Interviewer: This site on a sensory transduction regulator from Desulfovibrio mixes exposed hydrophobic side chains with charges and loop backbone. How does a binder cover the greasy parts while satisfying the polar ones?

The target is: MTTEELQKILQTEGYIAHVDDDGDLTFKAQGRTLYMTLSEDDPTYLRIFTDLTVPADKADELAVLREGNRLECKLKCVKCMLLDQDEERYFIRVAIECFSDTEILEEEITRYIDIVCAAHFELGQTLLM

The starting minibinder, of 87 residues, is: SILEQNKQAVKDILKLQKLEPGEEAEKQIGEVLEKFDEELKKTGDLSGALKDFVKNLFEVLAKHFADLDFDKFFEFMSKFVKEVKSQ

Computed backbone of the complex, before any changes:
Amino acid sequence: MTTEELQKILQTEGYIAHVDDDGDLTFKAQGRTLYMTLSEDDPTYLRIFTDLTVPADKADELAVLREGNRLECKLKCVKCMLLDQDEERYFIRVAIECFSDTEILEEEITRYIDIVCAAHFELGQTLLM
Amino acid sequence: SILEQNKQAVKDILKLQKLEPGEEAEKQIGEVLEKFDEELKKTGDLSGALKDFVKNLFEVLAKHFADLDFDKFFEFMSKFVKEVKSQ
């Protein structure tokens, strides 16, 4: 797959997608920004993701990791990754990563987006509310 | 009344984000509010009912408004939930 093919698939589903400064596809879904990337060394490996920043006074590392694991057990295909942390905040990525092609993605893209958004929302509810 | 506070929160978030619901959006928002009231009466679990209310409200708004801002919605509703739970 190519980035141009991904962009066309997103646009067919009604999303307004553009390539950002890093070369990643970005688009808005359900009130937030999502990203879509292909692996540089394997253009059949797709990532769809969005991120959550949690202030360190709202949750500790264990709470972040436990909620991420709970969502991975509850929802299909989703990964919840603690990518970075310092004394001020935790940076978590919610993603679907899979091997795919244009035919499969045309059928599944809306479901993948919905799962990522649902996981992201629940992660925020647990850690920030 | 907690239900009246939820109704006011809906009005406030729509105004804050400059969202103008049409007839179908208004109907679905009403259903979310009714579902909250029923759940609270049935379970007595305010925390759970508020969690479901926020999620159900977001799903309706996201369906009807392409320019909904997740971060601003979440920040507002987080403060609202904390305030109601502190009563």
């Amino acid at each position: 797959m190519t980035t141009e093919e991904l962009q066309k698939i997103l646009q067919t589903e009604g999303y307004i997608a553009h390539v950002d400064d890093d070369g990643d596809l970005t688009f808005k879904a359900q009130g937030r920004t999502l990203y879509m990337t292909l692996s540089e060394d394997d253009p059949t490996y797709l990532r769809i993701f969005t991120d959550l920043t949690v202030p360190a006074d709202k949750a500790d590392e264990l709470a972040v990791l436990r909620e991420g694991n709970r969502l991975e057990c509850k929802l299909k295909c989703v990964k919840c990754m603690l990518l970075d942390q310092d004394e001020e905040r935790y940076f978590i990525r919610v993603a679907i990563e899979c091997f795919s092609d244009t035919e499969i993605l045309e059928e599944e893209i809306t479901r993948y987006i919905d799962i990522v958004c649902a996981a992201h929302f629940e992660l925020g509810q647990t850690l920030l509310m | 009344s907690i239900l009246e506070q939820n109704k006011q929160a809906v009005k406030d978030i729509l105004k804050l984000q400059k969202l103008e619901p049409g007839e179908e959006a208004e109907k679905q928002i009403g259903e979310v509010l009714e579902k909250f009231d029923e759940e609270l009466k049935k379970t007595g679990d305010l925390s759970g009912a508020l969690k479901d209310f926020v999620k159900n409200l977001f799903e309706v708004l996201a369906k009807h408004f392409a320019d909904l801002d997740f971060d601003k919605f979440f920040e507002f509703m987080s403060k609202f939930v904390k305030e109601v739970k502190s009563q």

Designer: We can compare each variant with the template, the best design so far. All structures and binding effects here are computed predictions rather than laboratory measurements.

Interviewer: For binding, is the K55Y, F58Y, F73Y variant an upgrade or a downgrade?

Designer: Neither; a predicted sideways move. Binder Tyr58 gains a hydrogen bond to the target's Gln30 backbone, while position 55 loses its salt bridge with target Glu122. All three tyrosines rest against target Phe121. Gains and losses may cancel, and the template stays.

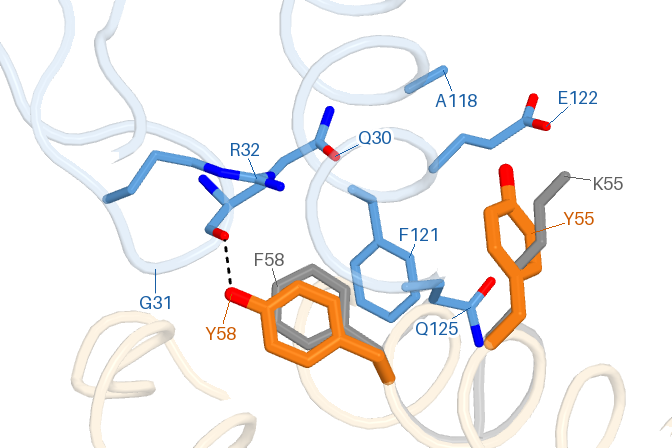
F58Y and K55Y near target Gln30, Phe121 and Glu122, with old side chains gray, new ones orange and target residues blue. In every panel, a dashed line is a polar contact in that particular model; only those that persist from model to model count as bonds in the text.

Interviewer: True or false: K51E, K55L and D69T would boost affinity.

Designer: False; predicted affinity falls sharply, and the binder cannot be placed reliably. In the template, Lys51 lies against target Gln125 and Lys55 pairs with target Glu122. Leucine cannot make that salt bridge, though losing it was tolerated before.

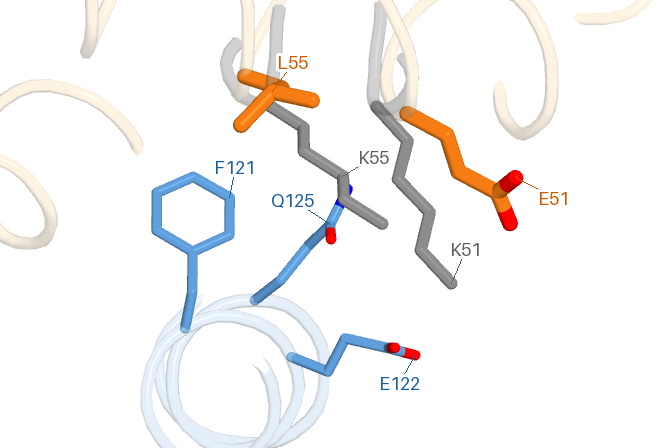
K55L and K51E beside target Phe121, Glu122 and Gln125.

Interviewer: Do D69L, F73D and F74N push affinity up or down?

Designer: Far down, in the prediction, with no dependable binding arrangement. Both binder phenylalanines cover target Phe121, and Phe74 also reaches the target's Gly124, Gln125, Leu128 and Met129. Small polar replacements probably leave that surface poorly covered.

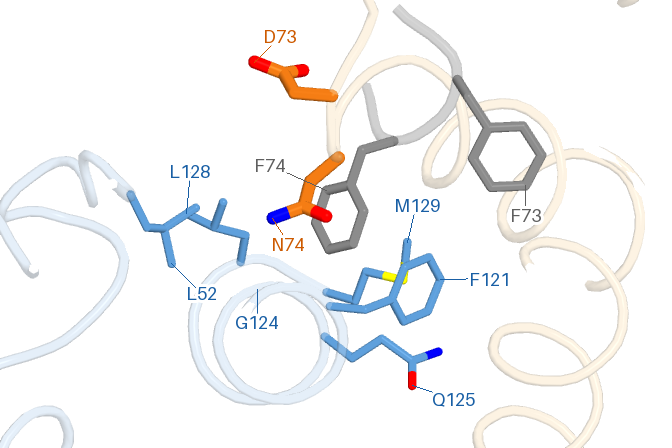
F74N and F73D laid onto the template's pose, near target Phe121, Leu128 and Met129.

Interviewer: Is K51N, K55Y, F74Y an upgrade or a downgrade?

Designer: A large predicted downgrade, leaving the complex uncertain. Tyrosine keeps the ring of binder Phe74 but adds a hydroxyl, which may be costly to bury against the target helix. The two lysine substitutions could also contribute.

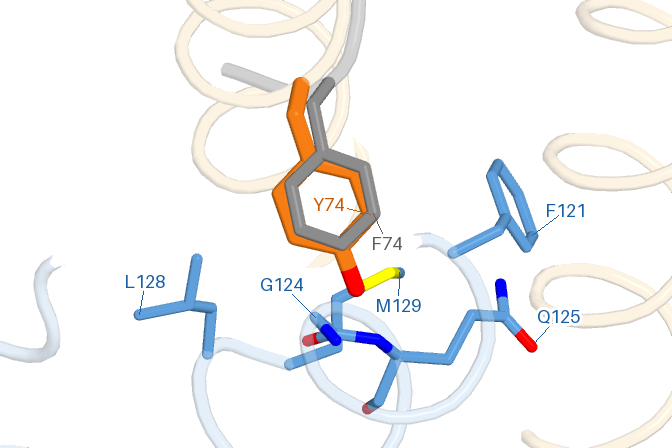
F74Y beside target Phe121, Gly124 and Leu128.

Interviewer: True or false: L3I, K55R and S78A would strengthen binding.

Designer: False; computed affinity stays about level, so the template stands. Binder Arg55 still touches target Phe121, but neither pairs with target Glu122 nor crowds the positive charge of target Lys74. Ala78 lacks serine's hydrogen bond to the target's Leu128 backbone, suggesting that bond is dispensable. Binder position 3 makes no lasting contact.

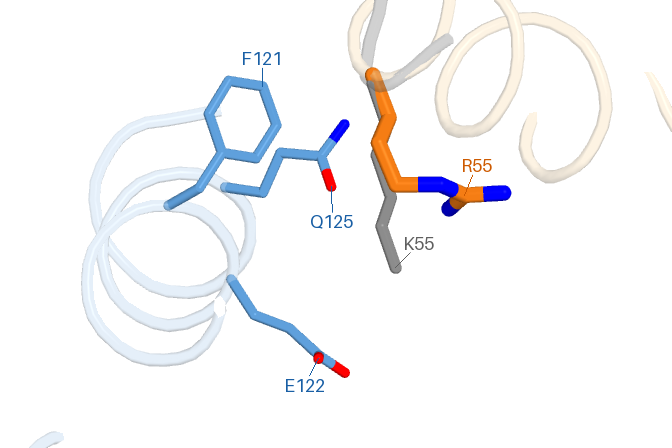
K55R near target Phe121, Glu122 and Gln125.

Interviewer: Which way do F70L, M77K and S78E move affinity?

Designer: Steeply down, as modelled, and the new contacts are unclear. Binder Phe70 sits against the target's Arg32, His120 and Phe121, with a hydrogen bond joining its backbone to that of target Gly31. Leucine may fill this space poorly, while the other substitutions put charges near the target's hydrophobic Met129.

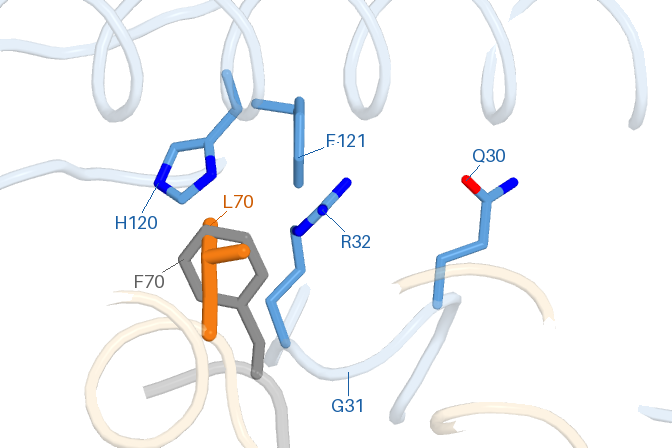
F70L among target Gly31, Arg32, His120 and Phe121.

Interviewer: Upgrade or downgrade for F73K, F74L and S78L?

Designer: A large predicted downgrade, without a trustworthy bound structure. The binder loses two rings from target Phe121, and a bulky leucine replaces the small serine beside target Leu128 and Met129. Shape may matter here as well as hydrophobicity.

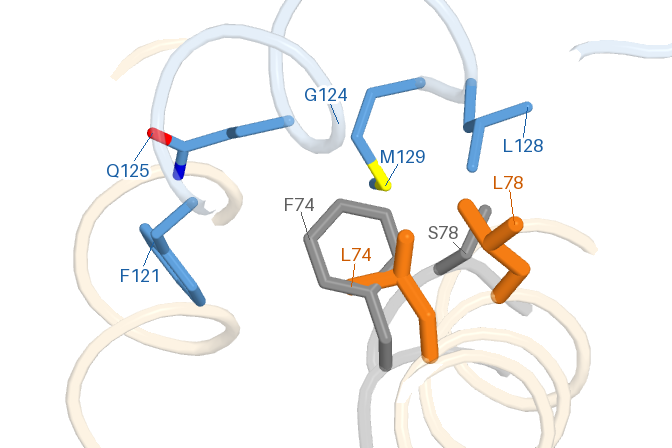
F74L and S78L near target Phe121, Leu128 and Met129.

Interviewer: True or false: E39Q, K55R and F58Y would boost affinity.

Designer: True, predicted affinity rises, and this becomes the template. Binder Tyr58 keeps a ring against target Phe121 while its hydroxyl bonds to the target's Gln30 backbone, suiting a boundary between greasy and polar surfaces. Arg55 stays on that same phenylalanine, and binder Leu68 now meets target Gly31. Gln39 has no steady target contact. Both K55R and F58Y appeared in level variants, so the contacts don't fully explain the gain.

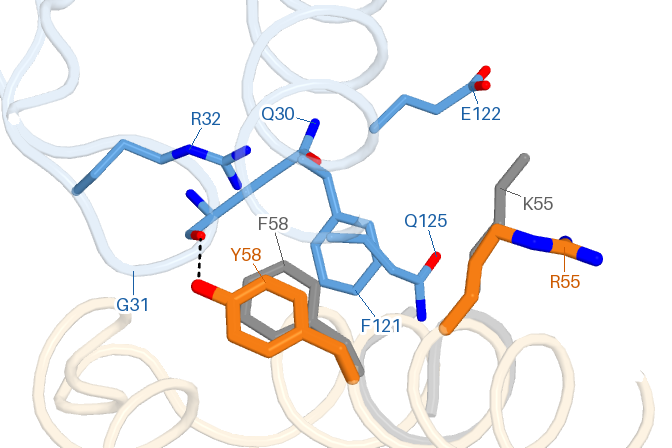
F58Y and K55R near target Gln30, Phe121 and Glu122.

Interviewer: What's your view on K51M, Y58I and S78A: up or down?

Designer: Far down, by prediction. Binder Met51 and Ala78 touch target Met129, but the serine's hydrogen bond goes. Ile58 keeps only target Phe121, losing both bonding and packing with target Gln30, and binder Leu68 leaves target Gly31. Since S78A was tolerated earlier, a looser hold on that loop seems a likelier cause.

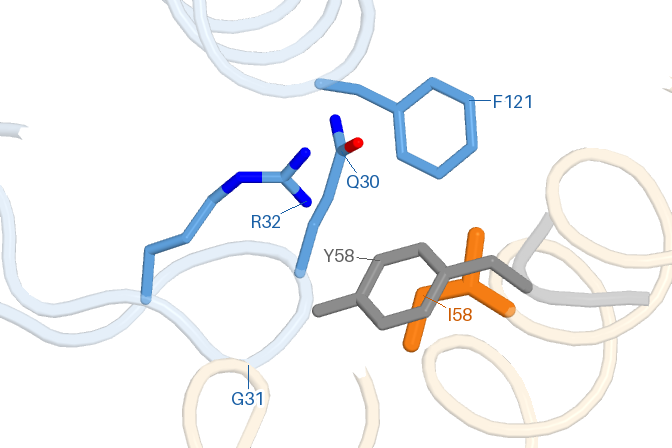
Y58I beside target Gln30, Gly31 and Phe121.

Interviewer: Is R55K, Y58Q, S78P an upgrade or a downgrade?

Designer: A severe computed downgrade, with no settled docking position. Glutamine removes the binder ring spanning target Gln30 and Phe121. Proline cannot donate serine's hydrogen bond to target Leu128 and may distort the binder's fourth helix.

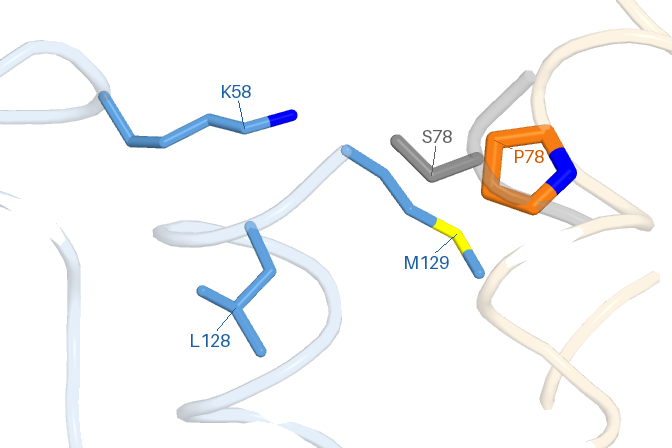
S78P laid onto the template's pose, near target Lys58, Leu128 and Met129.

Interviewer: True or false: K51I, F70D and S78T would tighten binding.

Designer: False; expected affinity drops steeply, and the binder's placement is unresolved. Aspartate puts a short, charged group where binder Phe70 meets target His120 and Phe121. Stripping water from that charge is probably costly even with target Arg32 nearby, though the other substitutions may share the blame.

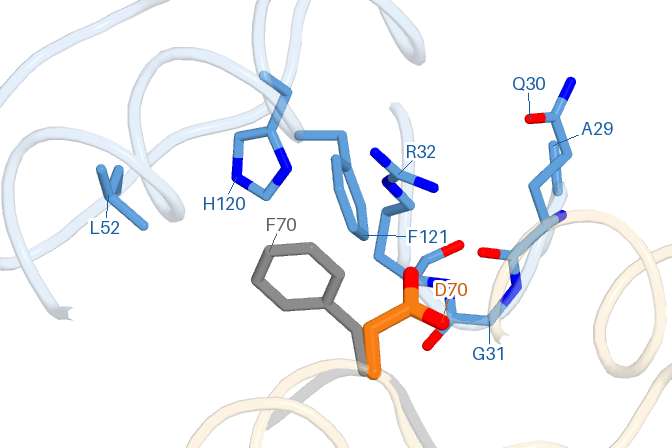
F70D laid onto the template's pose, among target Arg32, His120 and Phe121.

Interviewer: Do Y58R, A62Y and D69Y send affinity up or down?

Designer: Far down, with no reliable complex predicted. In the template, Tyr58 and Ala62 both lie against target Gln30, while Asp69 grazes target Gly31. Removing one fitted ring and adding two nearby may crowd that loop.

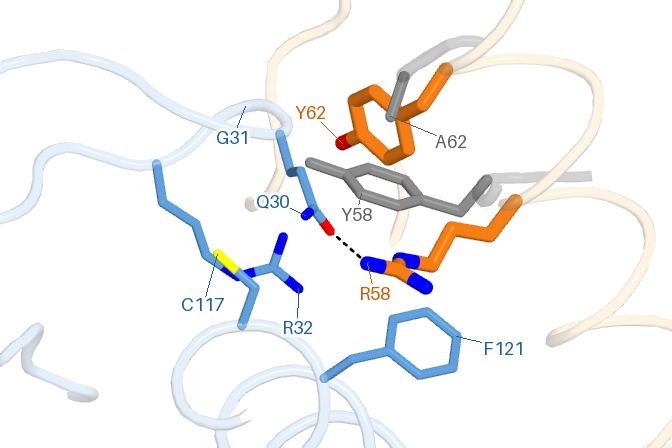
Y58R and A62Y near target Gln30, Gly31 and Phe121.

Interviewer: And K51N, L68N, F74W: upgrade or downgrade?

Designer: A large modelled downgrade, with the binding geometry in doubt. Tryptophan may be too big where binder Phe74 approaches target Gly124. The asparagines could also weaken the packing of binder Lys51 on target Gln125 and of binder Leu68 on target Gly31.

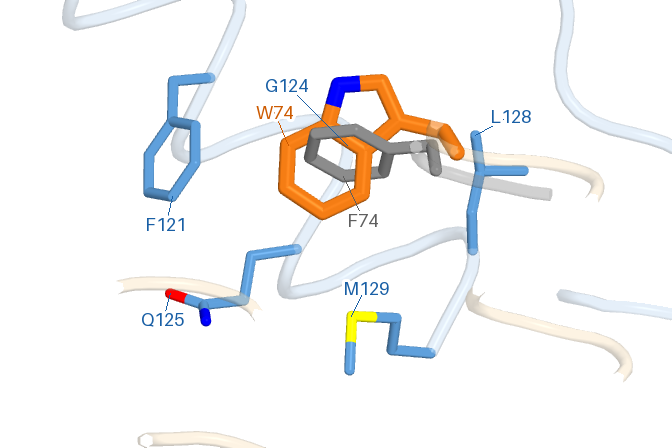
F74W beside target Phe121, Gly124 and Gln125.

Interviewer: True or false: V54I, F73Y and V84L would raise affinity.

Designer: True, computed affinity goes up, and all three enter the template. Binder Ile54 keeps valine's contact with target Met129, and its extra carbon may improve the hydrophobic fit. Binder positions 73 and 84 have no persistent target contact before or after, but could act through the fold, so isoleucine can't take sole credit.

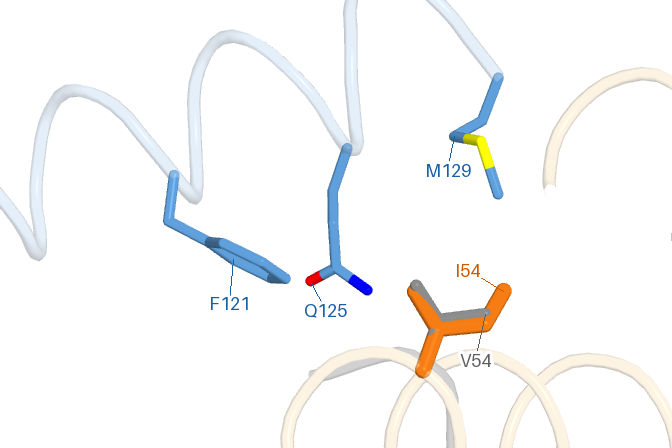
V54I near target Phe121, Gln125 and Met129.

Interviewer: Would R55E, Y58L and F70N push affinity up or down?

Designer: Sharply down, in the prediction, and no clear pose emerges. The template's Arg55 now hydrogen-bonds to target Gln125, and its Phe70 also reaches target Leu52. This variant reverses the arginine's charge near target Glu122 and removes two rings from target Phe121, plausibly combining repulsion with lost packing.

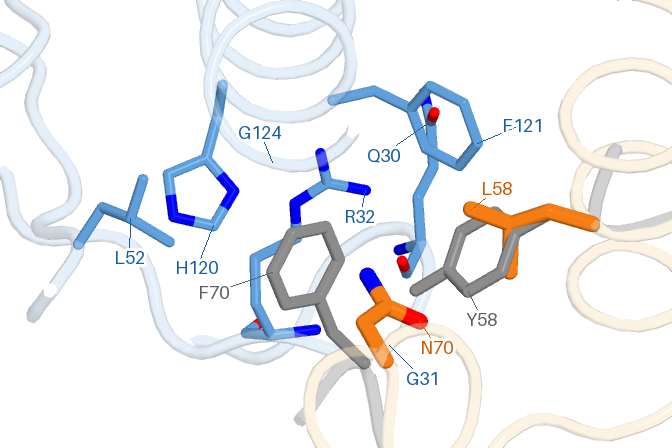
F70N and Y58L laid onto the template's pose, near target Gln30, Leu52 and Phe121.

Interviewer: Is R55K, Y58F, D69P an upgrade or a downgrade?

Designer: A large predicted downgrade. Binder Lys55 and Phe58 still touch target Phe121, but the hydrogen bonds those positions made to target Gln125 and Gln30 vanish. Binder Phe70 also loses its backbone bond to target Gly31. Two substitutions merely restore starting residues, so I suspect the proline reshapes the binder's loop, though nothing isolates it.

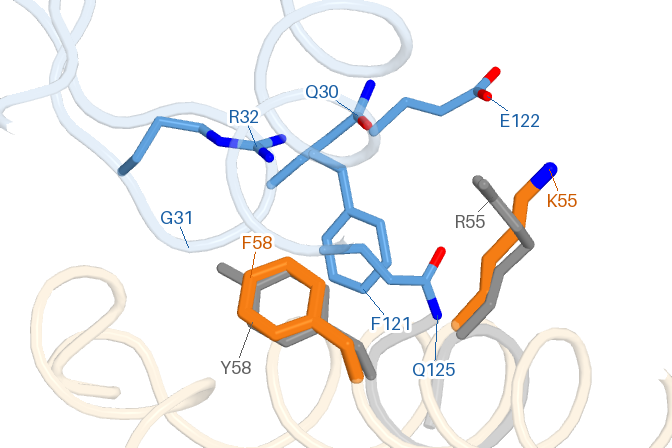
Y58F and R55K near target Gln30, Gly31, Phe121 and Gln125.

Interviewer: True or false: F74M, S78A and S86N would boost affinity.

Designer: True, modelled affinity rises, and this becomes the template. Binder Met74 gives up target Leu128 but keeps the target's Phe121, Gly124, Gln125 and Met129. Ala78 trades hydrogen bonds with target Lys58 and Leu128 for packing against target Met129. Binder Tyr73 now meets target Phe121, while Asn86 makes no steady contact. Flexible, unbranched methionine beside a small alanine may let the helix settle better, although their contributions can't be separated.

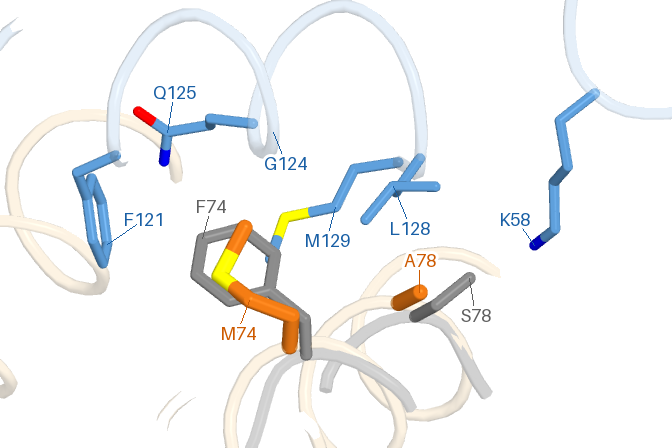
F74M and S78A near target Lys58, Phe121, Leu128 and Met129.

Interviewer: Which design comes out best overall?

Designer: That one, carrying E39Q, V54I, K55R, F58Y, F73Y, F74M, S78A, V84L and S86N. It is predicted to bind far better than the start, with a confidently modelled interface.

Its sequence is: SILEQNKQAVKDILKLQKLEPGEEAEKQIGEVLEKFDEQLKKTGDLSGALKDFIRNLYEVLAKHFADLDFDKYMEFMAKFVKELKNQ

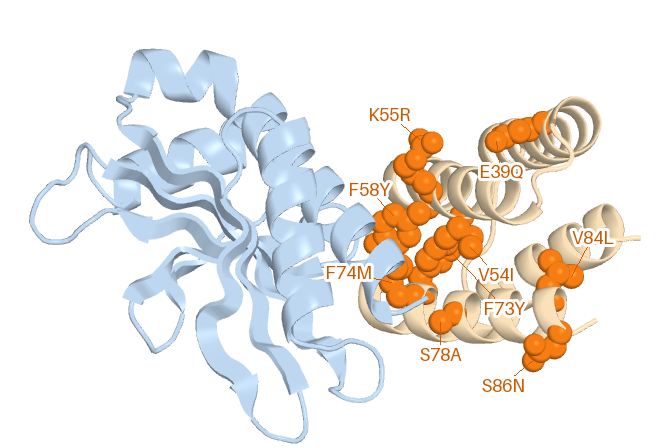
The final complex, with the target pale blue, the binder pale orange and side chains that differ from the start as orange spheres.

Interviewer: So what does this target want from a binder?

Designer: The predictions favor hydrophobic cover for the target's Phe121 and Met129. Binder Ile54, Arg55, Tyr58, Phe70, Tyr73 and Met74 surround the former, while Ile54, Met74, Met77 and a small Ala78 meet the latter. They also favor hydrogen bonds at the edges: binder Tyr58 to the target's Gln30 backbone, the binder's Phe70 backbone to target Gly31, and a backbone bond between binder Lys51 and target Gln125.

On the binder, that suggests keeping tyrosine at 58, phenylalanine at 70, and methionine or phenylalanine at 74. The predictions disfavor variants with nonaromatic residues at 58 or 70, replacements for Lys51, proline at 69 or 78, or asparagine, leucine, tyrosine or tryptophan at 74. Because the substitutions came in groups, each of these preferences remains an inference.